A binder for this site on the acylphosphatase of Bordetella parapertussis has to cope with mixed chemistry. The surface is largely helical, with acidic side chains close to arginines and a histidine and a few hydrophobic residues among them. A charge that complements one residue can repel its neighbor, while a nonpolar group can cover a polar one that needs a partner.

The target sequence was: MSDAHMETVHVIVKGKVQGVGYRHAAVRRAHMLGVTGWVQNLPDGTVEAVVQGTADQVDHMLEWLRRGPPAAQVRELASERSFEEKRYKHFAQL

The starting binder, a nanobody of 115 residues, was: QVQLVESGGGLVQAGGSLRLSCAASGFTVGTSSMYWYRQAPGKEREWVAAIETRLDLIEYADSVKGRFTISRDNAKNTVYLQMNSLKPEDTAVYYCYVFRRREYWGQGTQVTVSA

Folding the sequences together gives this model.
Amino acid sequence: MSDAHMETVHVIVKGKVQGVGYRHAAVRRAHMLGVTGWVQNLPDGTVEAVVQGTADQVDHMLEWLRRGPPAAQVRELASERSFEEKRYKHFAQL
Amino acid sequence: QVQLVESGGGLVQAGGSLRLSCAASGFTVGTSSMYWYRQAPGKEREWVAAIETRLDLIEYADSVKGRFTISRDNAKNTVYLQMNSLKPEDTAVYYCYVFRRREYWGQGTQVTVSA
Repeated sequence: MSDAHMETVHVIVKGKVQGVGYRHAAVRRAHMLGVTGWVQNLPDGTVEAVVQGTADQVDHMLEWLRRGPPAAQVRELASERSFEEKRYKHFAQL
Repeated sequence: QVQLVESGGGLVQAGGSLRLSCAASGFTVGTSSMYWYRQAPGKEREWVAAIETRLDLIEYADSVKGRFTISRDNAKNTVYLQMNSLKPEDTAVYYCYVFRRREYWGQGTQVTVSA
């Protein structure tokens, strides 16, 4: 399938975002929204993610990532469009 | 250009009510998820309520459940936050928020709840 409106976005989430169930919650929200990609903790205490879907799906996922689960305190979300050709079939916790 | 303008804040005694409004322009509120956040002095900005258009869901932070109600009026392109049974700890600047390709925040409206 070739979908011209498919987008991939790389995200860095800063704040109190590790050890608060962030990655588990992100997987659940991605399933609900129909987005693919992955999420992982970085050694500097941030969360890194790749979000792939239609523009609408990506926007809704990014809106959630800015909020996070109840125990999280997201201070900043930085995002950048990626032009990579890789297609993700699932949303993985890494 | 996306803009969000909050209004309806003010000074109210504990137990009172306020209704906040977020007038949106540059997009249709019925096509985006809309959020309320708040920031008390010296604290991090925290999420309060969401109306999730794609998922047809309304969600609240535990600290406001049962007291606050988020809603929208698509004809007026406006999102509301009805705040009942207000407590001094609800004192904060309240922000409307949307993500459309990037983050957009309103200027905020001050809510002050006195004992």

All structures and binding effects described here were computed, and none has been tested by experiment. Residues are numbered sequentially along each chain, without an antibody numbering scheme.

At the start, the binder's CDR1 hydrogen-bonded through Ser33 to the target's His60 and Glu63. In CDR2, Glu52 and Glu59 paired with the target's Arg29 and Arg67, and Arg54 with its Asp56. CDR3 lay along the target helix from Asp59 to Arg66. Each step made one mutation in the current lead, the best design up to that point.

Under the first mutation, F99V in CDR3, interaction with the target was predicted to be strongly favored. Phe99 had packed against the target's Asp59, Leu62 and Glu63, with a backbone hydrogen bond to Glu63. Valine kept all three packing partners without that bond. Elsewhere, the binder's Arg101 gained packing against Asp59, and its Arg54 lost touch with the target's Leu33. The smaller side chain may have let the loop sit more comfortably on the helix. This variant became the current lead.

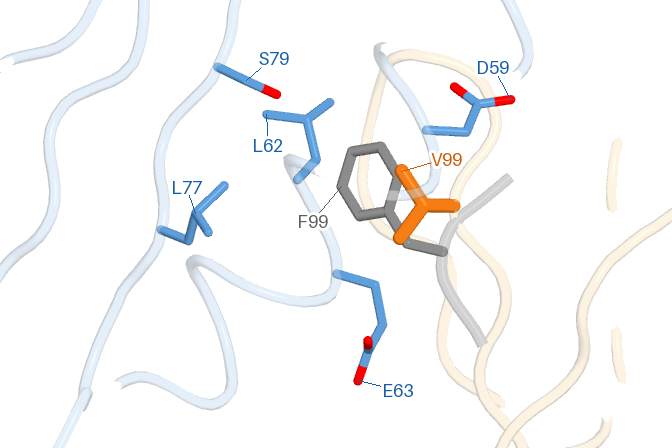
F99V beside the target's Asp59, Leu62 and Glu63, with the old side chain in gray, the new one in orange and target residues in blue. Each close-up shows one of several predicted models, with close polar atoms joined by dashes; the description keeps to bonds found in a majority of the models.

Swapping in S33L, in CDR1, gave a much weaker predicted binder. In the current lead, Ser33 hydrogen-bonded to the target's His60. Leucine has no hydroxyl to make that bond and needs more room, either of which could have mattered. The variant could not be placed on the target with confidence, so its own contacts were unknown.

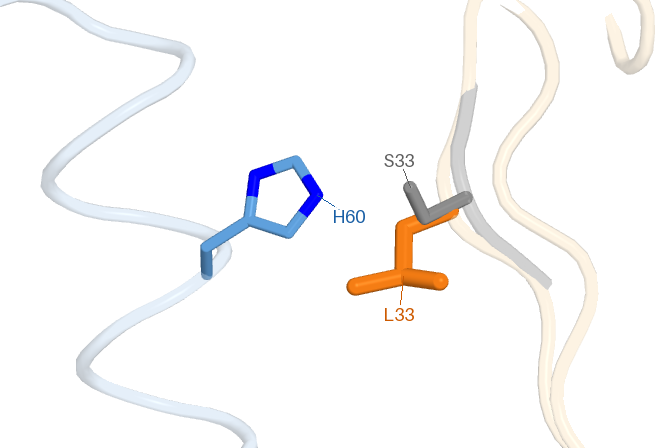
S33L overlaid on the earlier design's pose, next to the target's His60.

Our calculations indicated that Y97E, in CDR3, strongly disfavored complex formation. Tyr97 had packed against the target's Arg66, and the glutamate variant yielded no reliable pose. An acid might seem a natural partner for arginine, but it would give up the broad aromatic surface and bring negative charge near the target's Glu63.

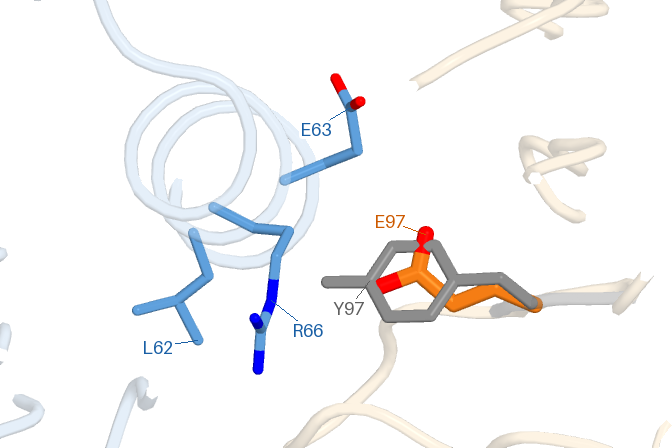
Y97E superimposed on the earlier pose, with the target's Leu62, Glu63 and Arg66.

Next came R101K, also in CDR3, which sharply worsened predicted binding. Arg101 had formed salt bridges with the target's Glu7 and Asp59, packed against both and against Ala55, and made backbone hydrogen bonds with Asp59 and Ser79. No dependable binding mode emerged with lysine. Positive charge alone was apparently insufficient, perhaps because arginine's flat guanidinium group can engage several partners at once.

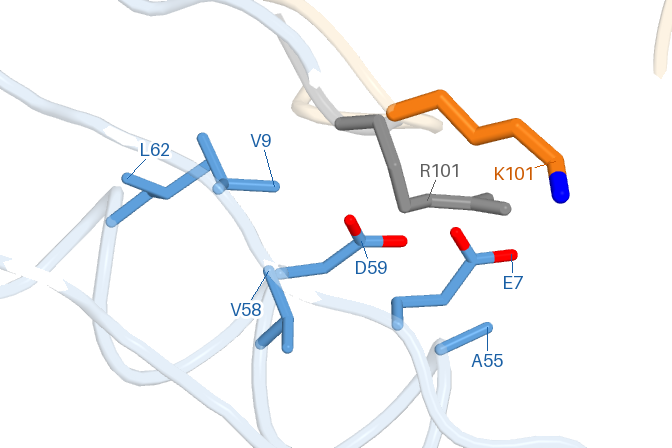
R101K placed on the earlier pose, among target residues including Glu7, Ala55 and Asp59.

The E52R variant, altered in CDR2, was computed to be a far weaker binder than the current lead. Glu52 had formed a salt bridge with the target's Arg67 while lying close to the like-charged Glu63. Reversing the charge could have relieved that repulsion, but would also have set a bulky cation near Arg67 and Arg29. This explanation remained tentative, since the variant's position on the target was unresolved.

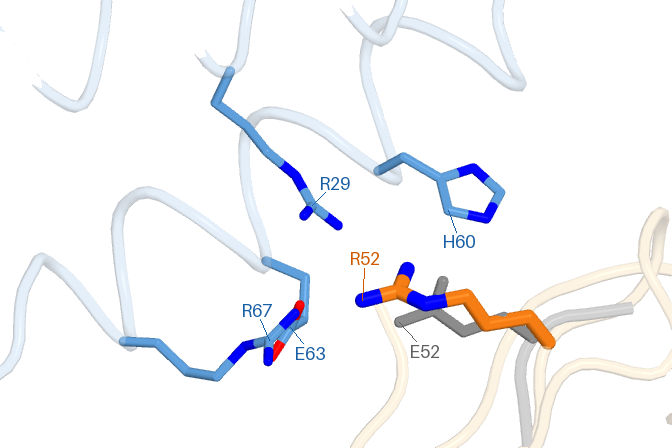
E52R laid over the earlier pose, with the target's Arg29, His60, Glu63 and Arg67.

Per the model, V99T probably lowered affinity by a wide margin. Val99 had rested on the target's Asp59, Leu62 and Glu63, whereas the threonine variant found no convincing fit. The two residues have nearly the same shape, with a hydroxyl replacing one methyl, which suggested that a polar group so close to the backbone was unwelcome here.

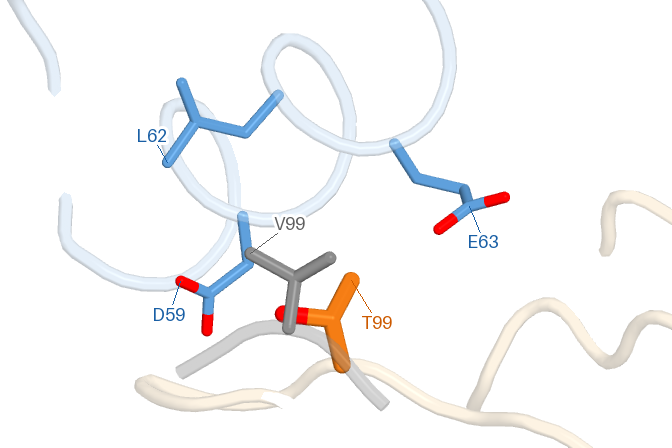
V99T beside the target's Asp59, Leu62 and Glu63.

With V99S, the modeled interaction was heavily disfavored, and no trustworthy complex was obtained. Serine offers even less carbon than threonine to replace valine's packing against the same three target residues. Both results were consistent with a need for nonpolar surface near the target's Leu62.

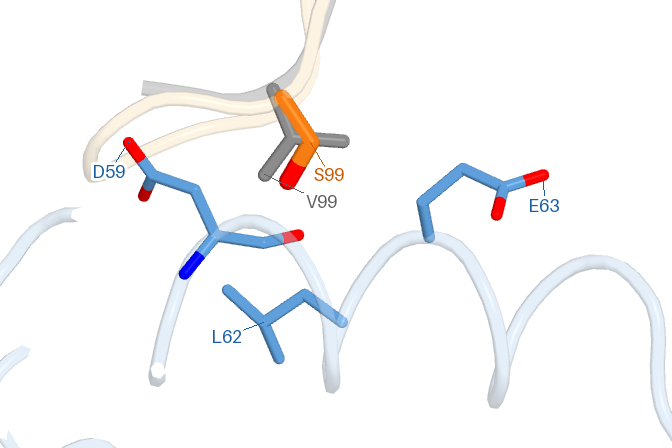
V99S overlaid on the earlier pose, with the target's Asp59, Leu62 and Glu63.

Putting in S33I left the binder much weaker by prediction, without a well-defined pose. Like leucine, isoleucine could not reproduce serine's hydrogen bond to the target's His60. Moving the branch closer to the backbone evidently did nothing to rescue a large hydrophobic residue here.

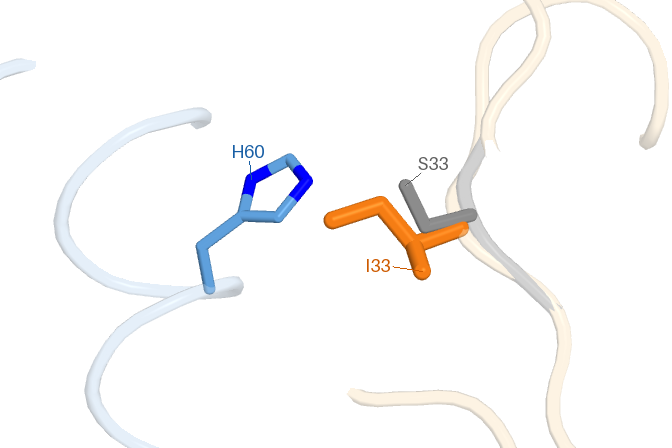
S33I superimposed on the earlier pose, next to the target's His60.

The calculations indicated that S33T worked strongly against complex formation. Threonine retains a hydroxyl that could in principle bond to the target's His60, yet this variant also lacked a credible pose. Its extra methyl may have crowded the site or turned the hydroxyl away, implying that size mattered as well as hydrogen bonding.

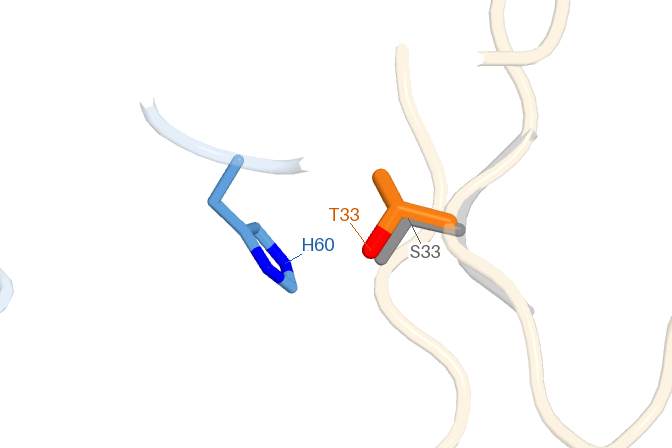
S33T placed on the earlier pose, next to the target's His60.

Then came V99L, which greatly worsened computed binding. Leucine is hydrophobic like valine, but no reliable arrangement replaced valine's packing on the target's Asp59, Leu62 and Glu63. Nonpolar character was therefore not enough. Leucine branches one carbon farther out, and that shape may have fitted the helix poorly.

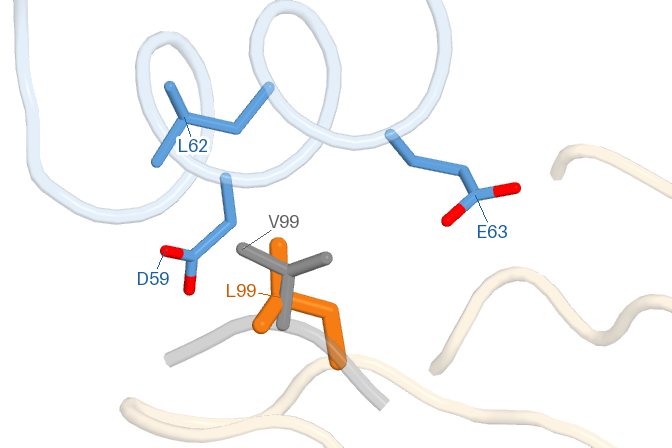
V99L against the target's Asp59, Leu62 and Glu63.

The V99R variant was built from the current lead and was predicted to be the stronger binder. Arginine packed against the same target residues, Asp59, Leu62 and Glu63, and the binder's Arg101 gained a hydrogen bond to the backbone of the target's Ala55. The slender, unbranched stem of Arg99 plausibly supplied the nonpolar contact while its charge suited the acidic surroundings, although it formed no salt bridge in this structure. The current lead now carried Arg99.

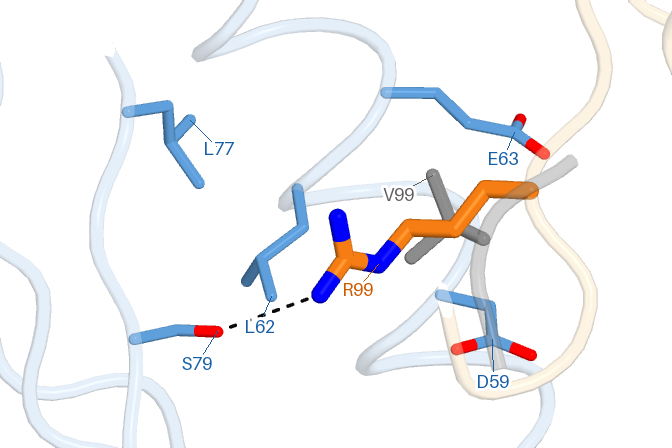
V99R with the target's Asp59, Leu62, Glu63, Leu77 and Ser79.

According to the model, R101G probably reduced affinity. Glycine preserved the backbone hydrogen bond to the target's Asp59, but lost the salt bridges to Glu7 and Asp59, the bond to Ala55, and the packing on Ala55 and Asp59. The side chain thus appeared to contribute beyond what the backbone provided.

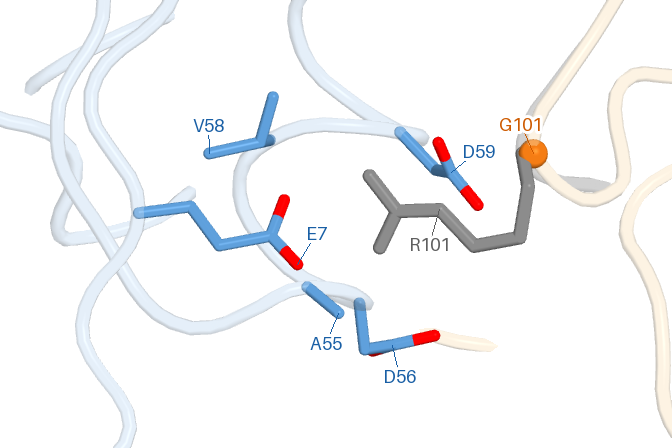
R101G near target residues including Glu7, Ala55 and Asp59.

Under R54I, in CDR2, interaction with the target was expected to be disfavored. Arg54 had formed a salt bridge with the target's Asp56 and packed on His60. Isoleucine kept His60 and added Gln57 but gave up the salt bridge, and the binder's Arg101 also lost its pairing with the target's Glu7. The new packing seemingly did not repay those losses.

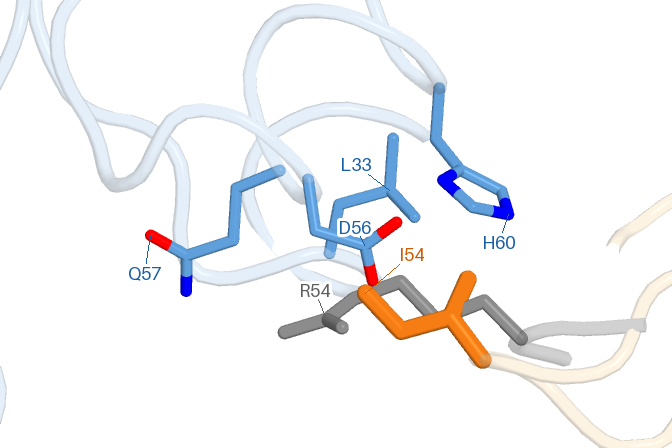
R54I among the target's Leu33, Asp56, Gln57 and His60.

Introducing S33D produced a far weaker predicted binder, with no pose firm enough to interpret. Aspartate could in principle have replaced serine's hydrogen bond to the target's His60. However, it is larger, and its negative charge would have sat near the target's Glu63.

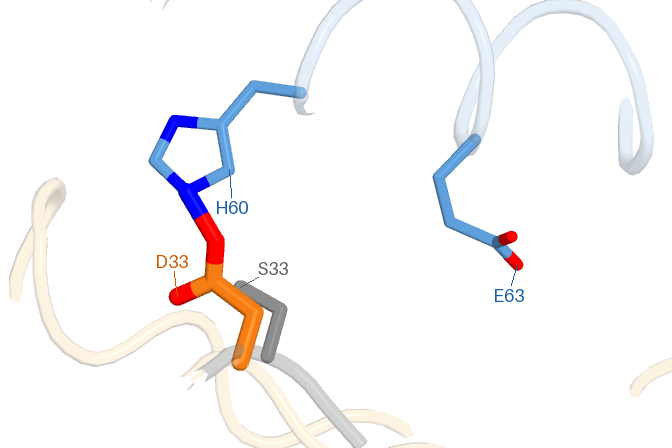
S33D beside the target's His60 and Glu63.

Our calculations showed S33H strongly disfavoring the complex, whose geometry was again uncertain. Histidine can donate or accept a hydrogen bond, but its ring would need much more space than serine beside the target's His60. Every replacement tried here was larger than serine, making limited room the simplest common explanation.

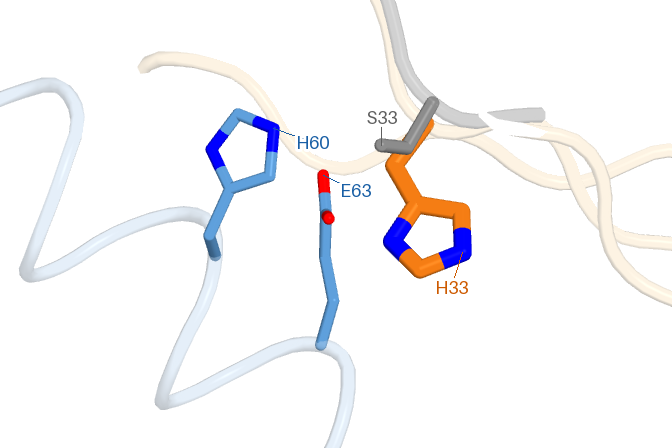
S33H laid over the earlier pose, with the target's His60 and Glu63.

The next mutation, R54L, improved modeled binding. As with isoleucine, the salt bridge to the target's Asp56 disappeared, as did the one between the binder's Arg101 and the target's Glu7. Leucine, however, reached the target's Leu33 in addition to Gln57 and His60. That hydrophobic contact distinguished the two isomers and may have tipped the balance. Leu54 joined Arg99 in the current lead.

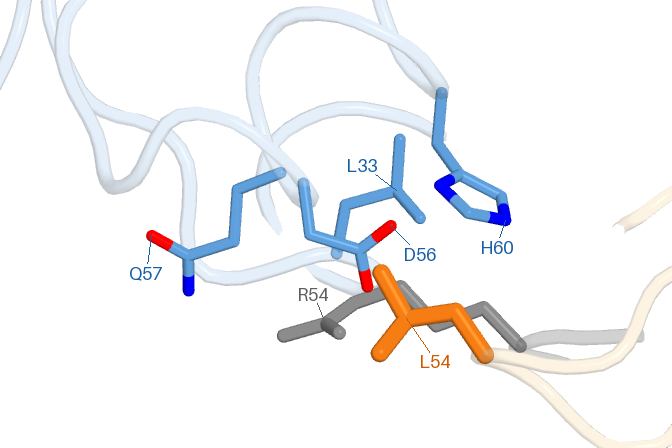
R54L among the target's Leu33, Asp56, Gln57 and His60.

The R101G variant was rebuilt from this lead and was the weaker binder in the prediction. Glycine again held only the backbone hydrogen bond to the target's Asp59, giving up arginine's salt bridge to that residue and its packing on Ala55. Since the Glu7 pairing was already absent, these remaining contacts appeared valuable in their own right.

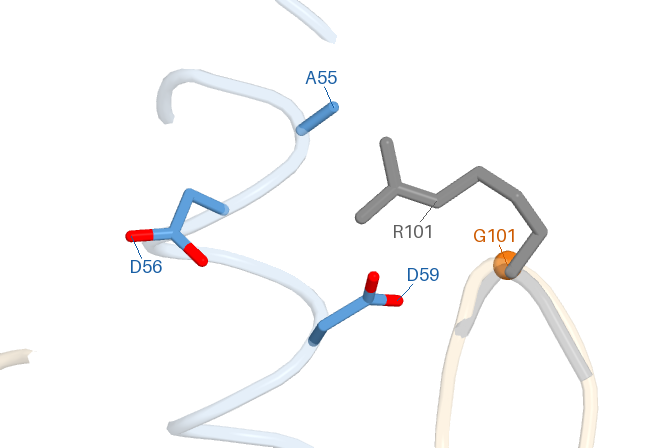
R101G with the target's Ala55, Asp56 and Asp59.

Per the model, R99Y probably cut affinity substantially. In the current lead, Arg99 packed on the target's Asp59 and Leu62 and by now had a salt bridge with Asp59. Tyrosine lost that bridge but added packing and a backbone hydrogen bond to Glu63, plus a hydrogen bond to Ser79. Meanwhile, the binder's framework Tyr37 lost its hydrogen bond to Glu63. The added contacts evidently did not compensate, and the earlier result with phenylalanine also suggested that a ring suited this position poorly.

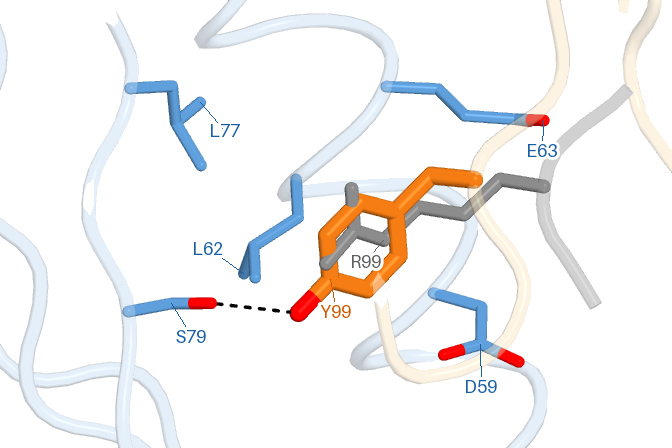
R99Y with the target's Asp59, Leu62, Glu63, Leu77 and Ser79.

The best design overall carried R54L and F99R, the latter reached by way of valine. It was predicted to bind far better than the starting nanobody, with a confidently modeled interface.

Its sequence was: QVQLVESGGGLVQAGGSLRLSCAASGFTVGTSSMYWYRQAPGKEREWVAAIETLLDLIEYADSVKGRFTISRDNAKNTVYLQMNSLKPEDTAVYYCYVRRRREYWGQGTQVTVSA

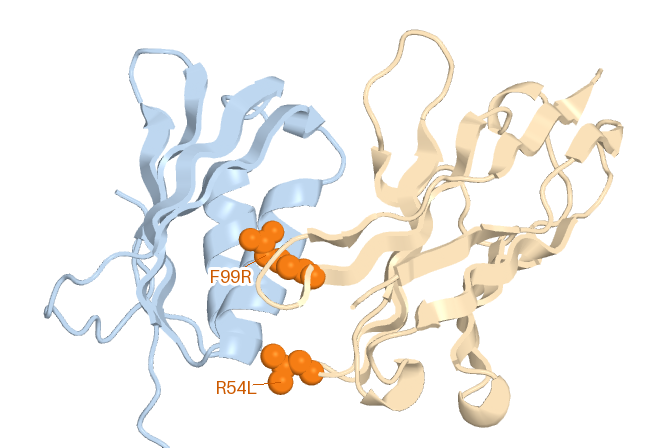
The final complex, with the target in pale blue, the binder in pale orange and the side chains that differ from the start as orange spheres.

The predictions favored a binder anchored on the target helix around Asp59, His60, Glu63 and Arg66. Arginines at binder positions 99 and 101 suited it best, combining packing with salt bridges to the target's Asp59. Valine was the next most promising choice at 99. The target's His60 was best met by the small hydroxyl side chain of Ser33, and its Arg66 by the ring of Tyr97. At binder position 54, a leucine reaching the target's Leu33 was preferred to a salt bridge with Asp56. Glutamate was preferred to arginine at 52, though in the final complex it only packed on His60.

Other binder residues supported the modeled interface but were never varied. Leu55 lay on the target's Arg29, Met32 and Leu33, Glu59 paired with Arg29 and Arg67, and Glu103 paired with Arg66. Tyr35 and Tyr37 met Glu63, and Trp47 covered Arg67.

The predictions argued against enlarging Ser33, an acid at 97, isoleucine at 54, lysine or glycine at 101, and aromatic rings, leucine or small hydroxyl residues at 99. Even conservative mutations proved costly in these models, so side-chain shape deserved as much attention as charge or hydrophobicity.